Q: The target is a DUF5062 family protein from Photobacterium damselae: MNKMKNEAKLIKKALELGFSYAKQQGYGDLDKSVPANYRVEIIYRMLVECKQITPLAVDQEDSIHMKHKLAIWISRLLPPEHELLQ

The starting antibody Fv is: VH: QVQLVQSGAEVKKPGSSVKVSCKASGGNFDTAVISWVRQAPGQGLEYLGYIYPRRDETRYNQKFKGRVTITADKSTSTAYMELSSLRSEDTAVYYCARYLLVSSFGIIGFYWGQGTMVTVSS VL: DVVMTQSPLSLPVTLGQPASISCRSSQSLLNENGNNLLYWFQQRPGQSPRRLIYKASNRYSGVPDRFSGSGSGTDFTLKISRVEAEDVGVYYCMQGLQYPLTFGQGTKLEIK

Folding the sequences together gives this model.
């Protein structure tokens, strides 16, 4: 697995949009109720549920791989000229 | 949008079995939990058990041990609940429900099917 | 099994007035990570249950803000600040700490 340029910042952006998307999909204001250590997993699982990303293999469902999936997801949604993709 | 559509009402005799289906649309079938809950007329909700299709994992409420079987068909995104050795007290509306379990955080997203009335009478 | 006890079982309320429903568990629903695994559902007459509150106090999208949940451990409360005609139905608490999942007996809210 190759780490993306600006991956940490991409993950932060993915969580922001992910929580907004989760509210839109009927999960409520998860960003207000979810401690920091669960945020990646919750958004990952919600995005799998909504078919926005494919699930990781069972033996690869860990924090590092989930973070990478979120970074890839957000990178496909951002405008090509976005500073995080430069 | 997740939707759960259940099979139609059934009338059964004591001693027989019933198999109720729950077809899921929207969402990822394999990675969510499908649970079964029943409600006798004028009564509360009673949990029967669940299946987690990704791992083919089932658990049953001990009250129904030996009488309830829960299965899933991934190719049709359909879960099934079969209750055997039916008695008149098994007359109830049977619901499927679908949710995501997030480790120690808890359950998120909780969707109910429309229910299936099962009447057990001689 | 975790026993869930609701009170009152019948709750007649005047339109526009507050309503309060208690739910108690036979053991703490607070897991080792500080999560209260208590959920509320509403069942309108003739309908399937629908989700209201997750983890004691968090409303799902589309649930009016007149609904609020509170409590921790073994004692939980669902409040409706101003009851409307559409709120008629049966309210259930459910614990998600251990299987089998278990429900309170239900509280039937009706307009008097």
């Amino acid at each position: 697995m190759n780490k993306m340029k600006n991956e940490a910042k991409l993950i932060k952006k993915a969580l922001e949009l992910g929580f907004s998307y989760a509210k839109q999909q009927g999960y409520g204001d998860l960003d207000k109720s979810v401690p920091a250590n669960y945020r990646v997993e919750i958004i990952y699982r919600m995005l799998v549920e909504c078919k926005q990303i494919t699930p990781l293999a069972v033996d690869q469902e860990d924090s590092i791989h989930m973070k990478h999936k979120l970074a890839i997801w957000i990178s496909r949604l951002l405008p090509p000229e976005h500073e995080l993709l430069q | 949008q997740v939707q759960l559509v259940q099979s139609g009402a059934e009338v059964k005799k004591p001693g027989s079995s019933v198999k109720v289906s729950c077809k899921a649309s929207g969402g990822n079938f394999d990675t969510a939990v499908i649970s079964w809950v029943r409600q006798a007329p004028g009564q509360g909700l009673e949990y029967l058990g669940y299946i987690y299709p990704r791992r083919d994992e089932t658990r049953y409420n001990q009250k129904f041990k030996g009488r309830v079987t829960i299965t899933a068909d991934k190719s049709t995104s359909t879960a099934y609940m079969e209750l055997s050795s039916l008695r008149s007290e098994d007359t109830a509306v049977y619901y499927c429900a679908r949710y995501l379990l997030v480790s120690s955080f808890g359950i998120i997203g909780f969707y109910w099917g429309q229910g299936t009335m099962v009447t057990v009478s001689s | 099994d975790v026993v869930m006890t609701q009170s009152p079982l019948s709750l007649p309320v005047t339109l526009g007035q507050p309503a309060s429903i208690s739910c108690r568990s036979s053991q703490s629903l607070l897991n080792e990570n500080g999560n209260n695994l208590l959920y509320w559902f509403q069942q309108r007459p003739g309908q399937s249950p629908r989700r209201l509150i997750y983890k004691a106090s968090n409303r799902y999208s589309g649930v009016p803000d007149r609904f609020s949940g509170s409590g921790s451990g073994t004692d939980f409360t669902l409040k409706i600040s101003r009851v409307e005609a559409e709120d008629v139905g049966v309210y259930y608490c459910m614990q998600g700490l251990q299987y089998p999942l278990t429900f309170g007996q239900g509280t039937k809210l009706e307009i008097k």

A: All structures and outcomes here are computed predictions, with no binding measured.

Q: The first candidate is H:Arg54Tyr/H:Val102Ile (numbering is sequential per chain; H: is heavy, L: light, and target residues are unprefixed). In CDR-H2, H:Arg54 touches Pro55 and Val58 and hydrogen-bonds to the Leu56 backbone. In CDR-H3, H:Val102 meets Glu41 and Ile42. How does binding shift, if at all?

A: Predicted binding shifts sharply upward, and this becomes the parent sequence. The tyrosine lies along a target loop, hydrogen-bonding to Glu61 and the Leu56 and Ala57 backbone, while H:Arg55 gains a salt bridge to Glu61. The longer isoleucine also reaches Arg45. Both may fill the site better.

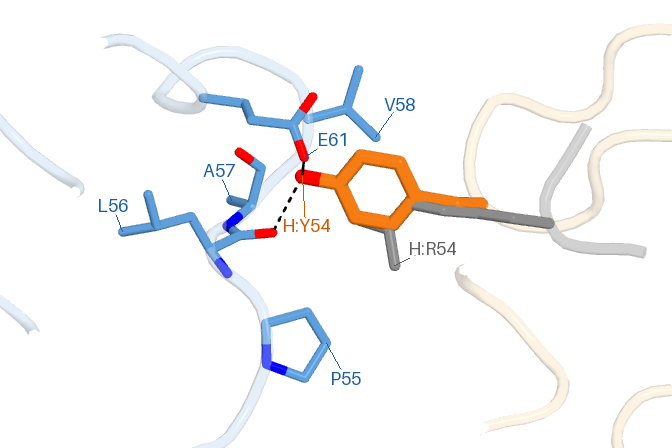
H:Arg54Tyr beside Pro55, Leu56, Val58 and Glu61, with the old side chain gray, the new orange and target residues blue. Only one of the repeated predictions is pictured each time, with dashes for its possible hydrogen bonds; the text counts only contacts that most of the models share.

Q: H:Tyr54Lys/H:Ser104Asn/H:Phe105Tyr replaces that tyrosine and, in CDR-H3, a serine hydrogen-bonded to Tyr38 and a phenylalanine against Tyr38 and Ile42. Gain or loss?

A: A large predicted loss. H:Tyr105 adds Val34 and Pro35, and H:Asn104 still meets Tyr38, but lysine gives up Ala57 and Glu61, and H:Ser103 stops bonding to Glu41. Those losses probably dominate.

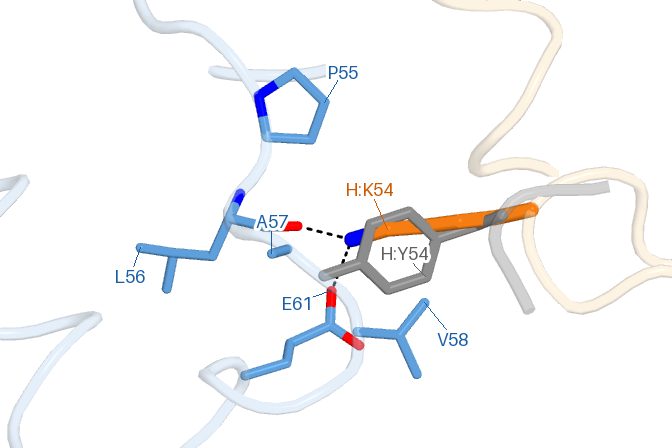
H:Tyr54Lys beside Leu56, Ala57, Val58 and Glu61.

Q: H:Phe105Trp/L:Asn33Asp changes the ring against Tyr38 and Ile42, plus a CDR-L1 asparagine that grazes Tyr38. Enhancing, neutral or detrimental?

A: Enhancing, as modelled, and both mutations join the parent sequence. Tryptophan keeps those contacts and adds Val34, while aspartate rests against Tyr38 and hydrogen-bonds to it. The broader ring, the charged acceptor or both may help.

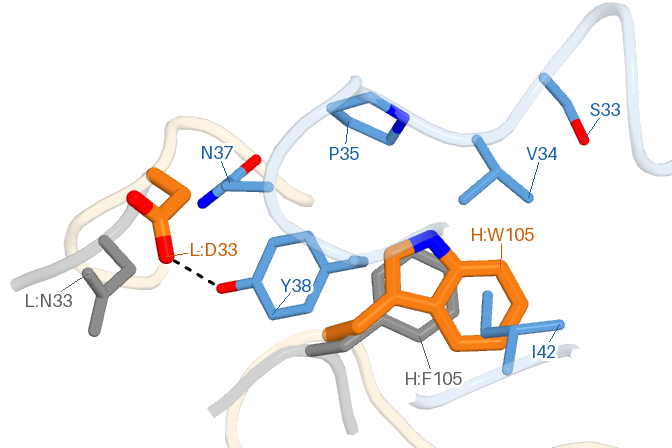
H:Phe105Trp/L:Asn33Asp with Val34, Tyr38 and Ile42.

Q: H:Trp105Gly/L:Asn35Asp alters that tryptophan and another CDR-L1 asparagine skimming Tyr38. Would it beat the parent sequence?

A: Probably not; it is predicted to fall short. Neither new residue holds a contact, though H:Ser104 settles against Tyr38. Glycine presumably leaves the hydrophobic patch around Val34 and Ile42 poorly covered.

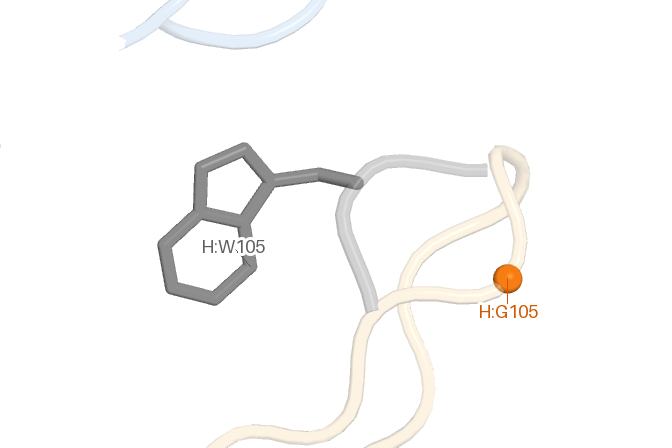
H:Trp105Gly, with the old binder overlaid on the new pose.

Q: Take H:Gly27Asn/H:Thr31Gly/H:Ile102Arg. In CDR-H1, H:Gly27 brushes Glu49 and Lys51, and H:Thr31 sits on Val48 and Pro55. H:Ile102 lies against Glu41, Ile42 and Arg45. Weaker or stronger?

A: Much weaker, by prediction, and the pose changes. H:Asn27 now grazes Gln25 and Gly26, H:Gly31 Glu49, and H:Arg102 Arg45. Placing arginine near Arg45 while removing the threonine's packing may unseat the antibody.

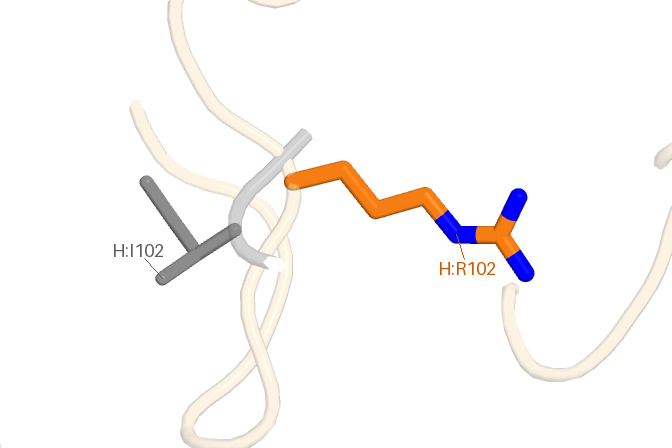
H:Ile102Arg, with the old binder overlaid on the new pose.

Q: H:Gly27Trp/L:Tyr54Asn changes the same glycine and a framework tyrosine lightly touching Leu30 and Ser33. Does binding survive intact?

A: No, it is predicted to weaken. Tryptophan leans on Glu49, but H:Asn28 loses a backbone hydrogen bond to that residue, and L:Asn54 makes no lasting contact. Bulk at H:27 may disturb the neighbouring backbone.

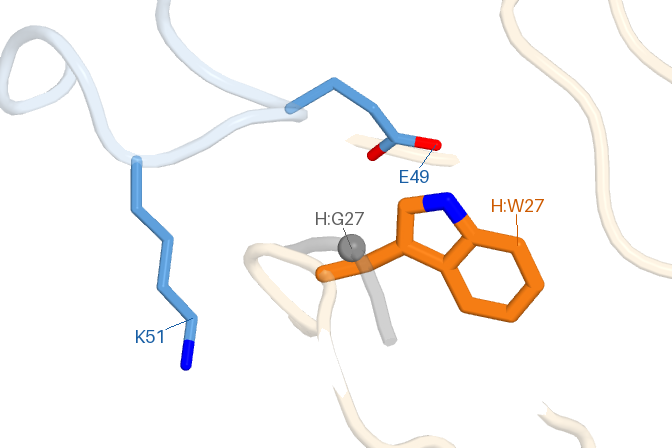
H:Gly27Trp beside Glu49 and Lys51.

Q: In H:Asn28Ser/H:Leu101Phe/H:Ser104Phe, the CDR-H1 asparagine touches Val48 and has backbone bonding with Glu49, the CDR-H3 leucine skims Glu41 and Arg45, and the serine bonds to Tyr38. How does binding shift?

A: Steeply downward, in the prediction. H:Ser28 keeps Val48 and some Glu49 bonding, H:Phe101 finds no stable partner, and H:Phe104 covers Tyr38, Glu41 and Ile42. H:Ser103 again loses its bonding to Glu41, suggesting that larger neighbours at H:104 displace it.

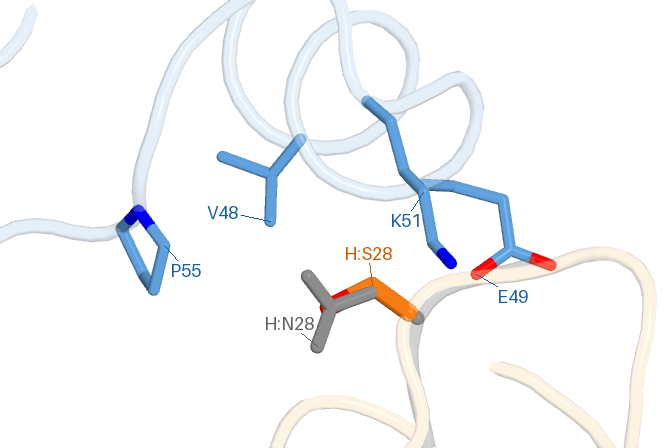
H:Asn28Ser with Val48, Glu49, Lys51 and Pro55.

Q: H:Thr31Arg/H:Arg55Asn/H:Ser103Ala replaces the threonine on Val48 and Pro55, the CDR-H2 arginine on Val58 and Glu61, and the CDR-H3 serine bonded to Glu41. Is that a gain or a loss?

A: Seemingly a loss, as computed. H:Arg31 keeps the threonine's contacts, bonds to the Leu56 backbone and pairs with Glu61. However, H:Asn55 disengages, H:Ala103 only grazes Tyr38 and Glu41, and H:Tyr54 loses its bonds to the target backbone. The new arginine may compete with that tyrosine.

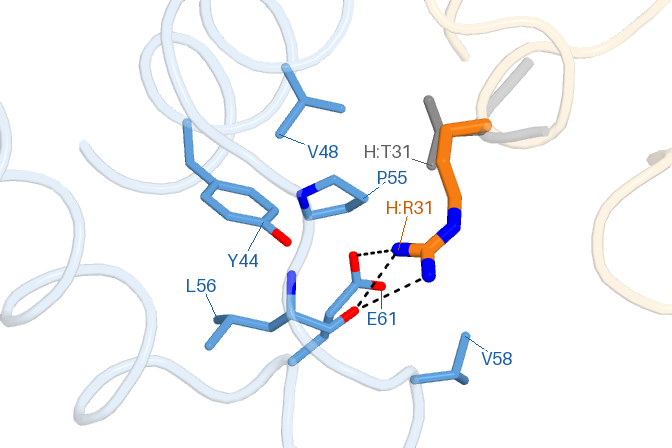
H:Thr31Arg with Val48, Pro55, Leu56 and Glu61.

Q: H:Tyr54Asn/H:Leu100Lys/H:Trp105Tyr changes the tyrosine along the Leu56 loop, a CDR-H3 leucine against Glu49, and the tryptophan on Val34, Tyr38 and Ile42. How would you classify it?

A: Strongly detrimental to predicted affinity. No reliable pose emerges, so contacts cannot explain it, though shrinking both aromatic side chains is a plausible cause.

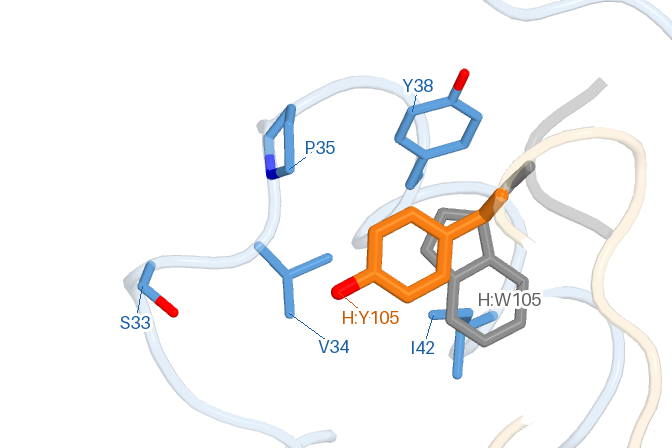
H:Trp105Tyr with Val34, Pro35, Tyr38 and Ile42.

Q: H:Arg55Tyr/H:Ile102Asp swaps the arginine paired with Glu61 and the isoleucine on Glu41, Ile42 and Arg45. If built, would it outdo the parent sequence?

A: It is expected to fall far short, and its placement is too uncertain to read contacts. Chemically, it removes a salt bridge and may put a carboxylate against the like-charged Glu41.

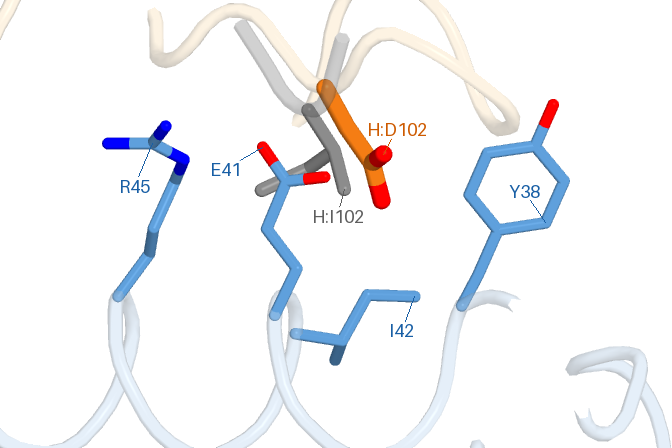
H:Ile102Asp overlaid on the earlier pose, with Tyr38, Glu41, Ile42 and Arg45.

Q: H:Tyr54Ile/H:Trp105Val/L:Tyr54Ser replaces the rings at the Leu56 loop, on the Tyr38 patch and near Leu30 and Ser33. Does binding hold up?

A: No, modelled binding weakens greatly, with no dependable pose to inspect. Short branched side chains perhaps cannot span the surfaces that the heavy-chain rings cover.

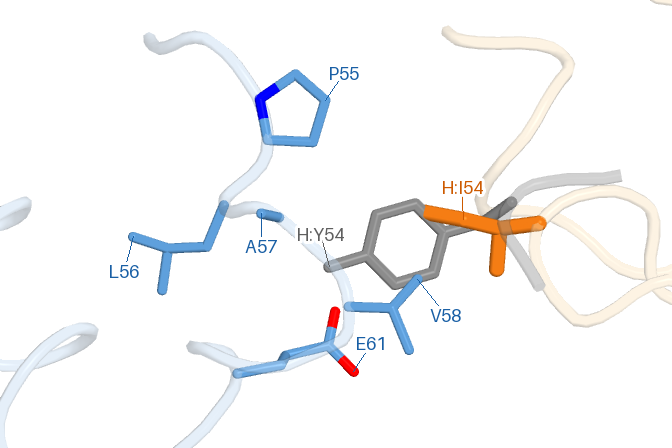
H:Tyr54Ile beside Leu56, Ala57, Val58 and Glu61.

Q: H:Gly27Ala/H:Tyr52Gln alters the glycine near Glu49 and Lys51 and a CDR-H2 tyrosine just reaching Arg45. Weaker than the parent sequence, or stronger?

A: Weaker, the prediction suggests. Alanine touches Glu49, glutamine has no steady partner, and H:Arg55 leaves Val58 and sits near the like-charged Arg45. As with tryptophan at H:27, H:Asn28 loses a backbone bond to Glu49, so glycine may suit this loop's shape.

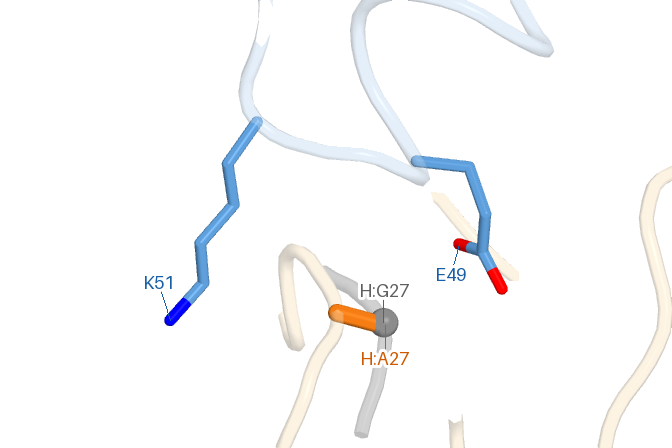
H:Gly27Ala beside Glu49 and Lys51.

Q: H:Tyr54Ile/H:Leu101Asn changes the tyrosine bonded to Glu61 and the Leu56 to Val58 backbone, and the leucine skimming Glu41 and Arg45. Does binding shift?

A: It shifts downward, as computed. Isoleucine touches only Pro55, and asparagine brushes Arg45. Losing the tyrosine's hydrogen bonds is the likelier cause, since the leucine makes so little contact.

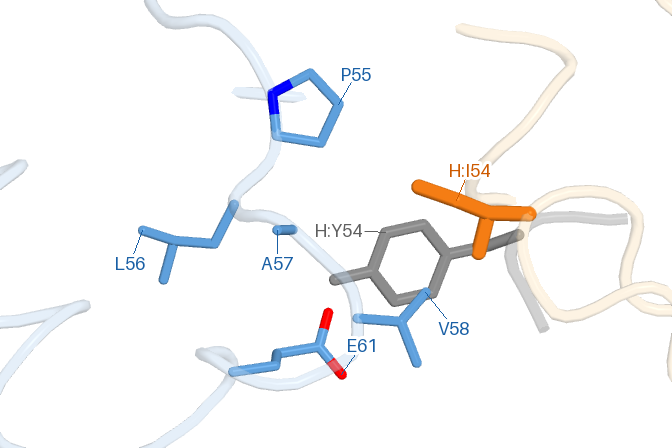
H:Tyr54Ile with Pro55, Leu56, Val58 and Glu61.

Q: H:Asn28Ala/H:Trp105Gly replaces the asparagine at Val48 and Glu49 and the tryptophan on Val34, Tyr38 and Ile42. Gain or loss, in your view?

A: A large loss is predicted. Alanine still meets Val48 and Glu49, but glycine holds nothing, and H:Tyr54 loses its bonds to Ala57 and Val58. Both candidates with H:Gly105 fare poorly, which implicates the missing ring without isolating it.

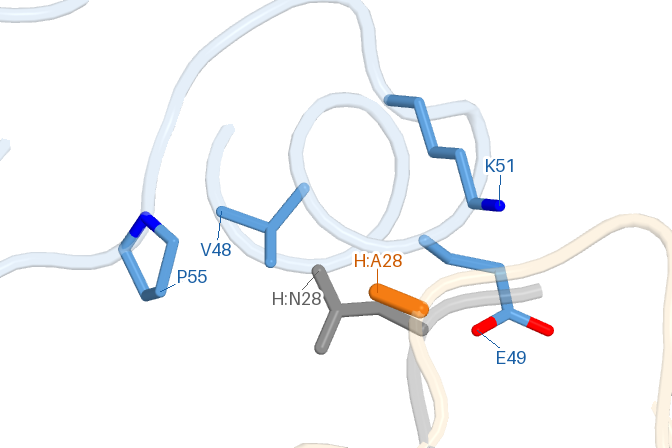
H:Asn28Ala with Val48, Glu49, Lys51 and Pro55.

Q: H:Ser104Thr/L:Ser61Ile changes the serine bonded to Tyr38 and a CDR-L2 serine resting on Gly26. Enhancing, neutral or detrimental?

A: About neutral in the prediction, so the parent sequence stays. Threonine keeps the Tyr38 bond and isoleucine still meets Gly26. A small hydroxyl-bearing residue seems sufficient at H:104.

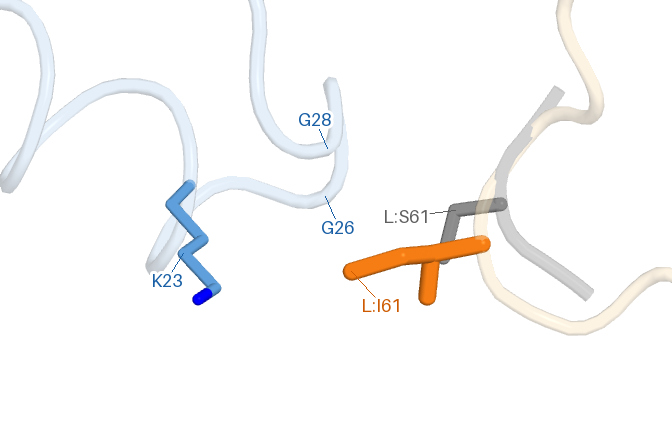
L:Ser61Ile with Lys23, Gly26 and Gly28.

Q: Consider H:Leu101Glu/H:Ile108Leu/L:Gly96Ala. In CDR-H3, H:Leu101 grazes Glu41 and Arg45 and H:Ile108 touches Leu30; L:Gly96 in CDR-L3 has no regular contact. Would it beat the parent sequence?

A: Most likely yes, by prediction, and these mutations are kept. H:Leu108 spans Tyr27, Leu30 and Ile42, and L:Asn35 gains a hydrogen bond to Tyr38, although L:Asp33 loses its packing there. H:Glu101 stays peripheral and L:Ala96 off the target. Better hydrophobic fit at H:108 is plausible, but no candidate separates the effects.

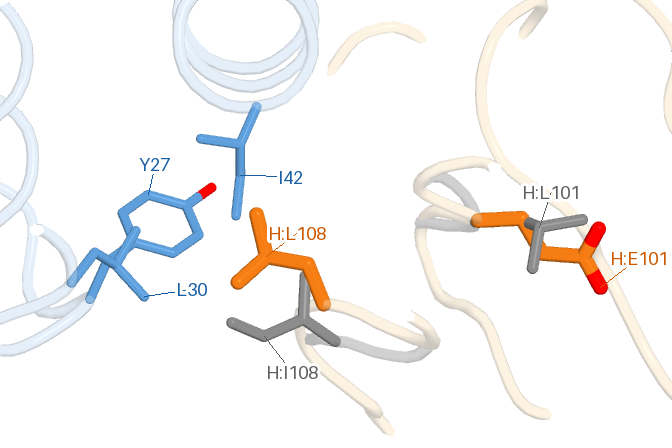
H:Ile108Leu/H:Leu101Glu with Tyr27, Leu30 and Ile42.

Q: Which design is best overall?

A: The one carrying H:Arg54Tyr/H:Leu101Glu/H:Val102Ile/H:Phe105Trp/H:Ile108Leu/L:Asn33Asp/L:Gly96Ala, predicted to bind far better than the start: VH: QVQLVQSGAEVKKPGSSVKVSCKASGGNFDTAVISWVRQAPGQGLEYLGYIYPYRDETRYNQKFKGRVTITADKSTSTAYMELSSLRSEDTAVYYCARYLEISSWGILGFYWGQGTMVTVSS VL: DVVMTQSPLSLPVTLGQPASISCRSSQSLLNEDGNNLLYWFQQRPGQSPRRLIYKASNRYSGVPDRFSGSGSGTDFTLKISRVEAEDVGVYYCMQALQYPLTFGQGTKLEIK

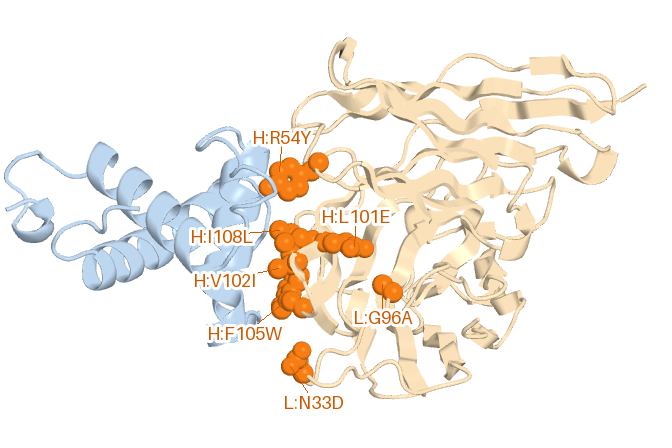
The final complex, with the target pale blue, the binder pale orange and side chains that differ from the start as orange spheres.

Q: What does this target want from a binder?

A: The predictions favor hydrophobic CDR-H3 side chains around Ile42: isoleucine at H:102, tryptophan at H:105 and leucine at H:108. Beside them, they favor small hydroxyl residues, with H:Ser103 bonding to Glu41 and serine or threonine at H:104 to Tyr38, which L:Asp33 and L:Asn35 also engage. At the loop from Leu56 to Glu61, they favor tyrosine at H:54, offering both packing and hydrogen bonds. H:Arg55 and H:Arg98 pair with Glu61 and Glu49, while H:Asn28 and H:Thr31 cover Val48.

They disfavor charge at H:102, small residues at H:105, bulk at H:104, and replacing H:Tyr54 or H:Gly27. Every candidate combines mutations, so these preferences for single positions remain inferences.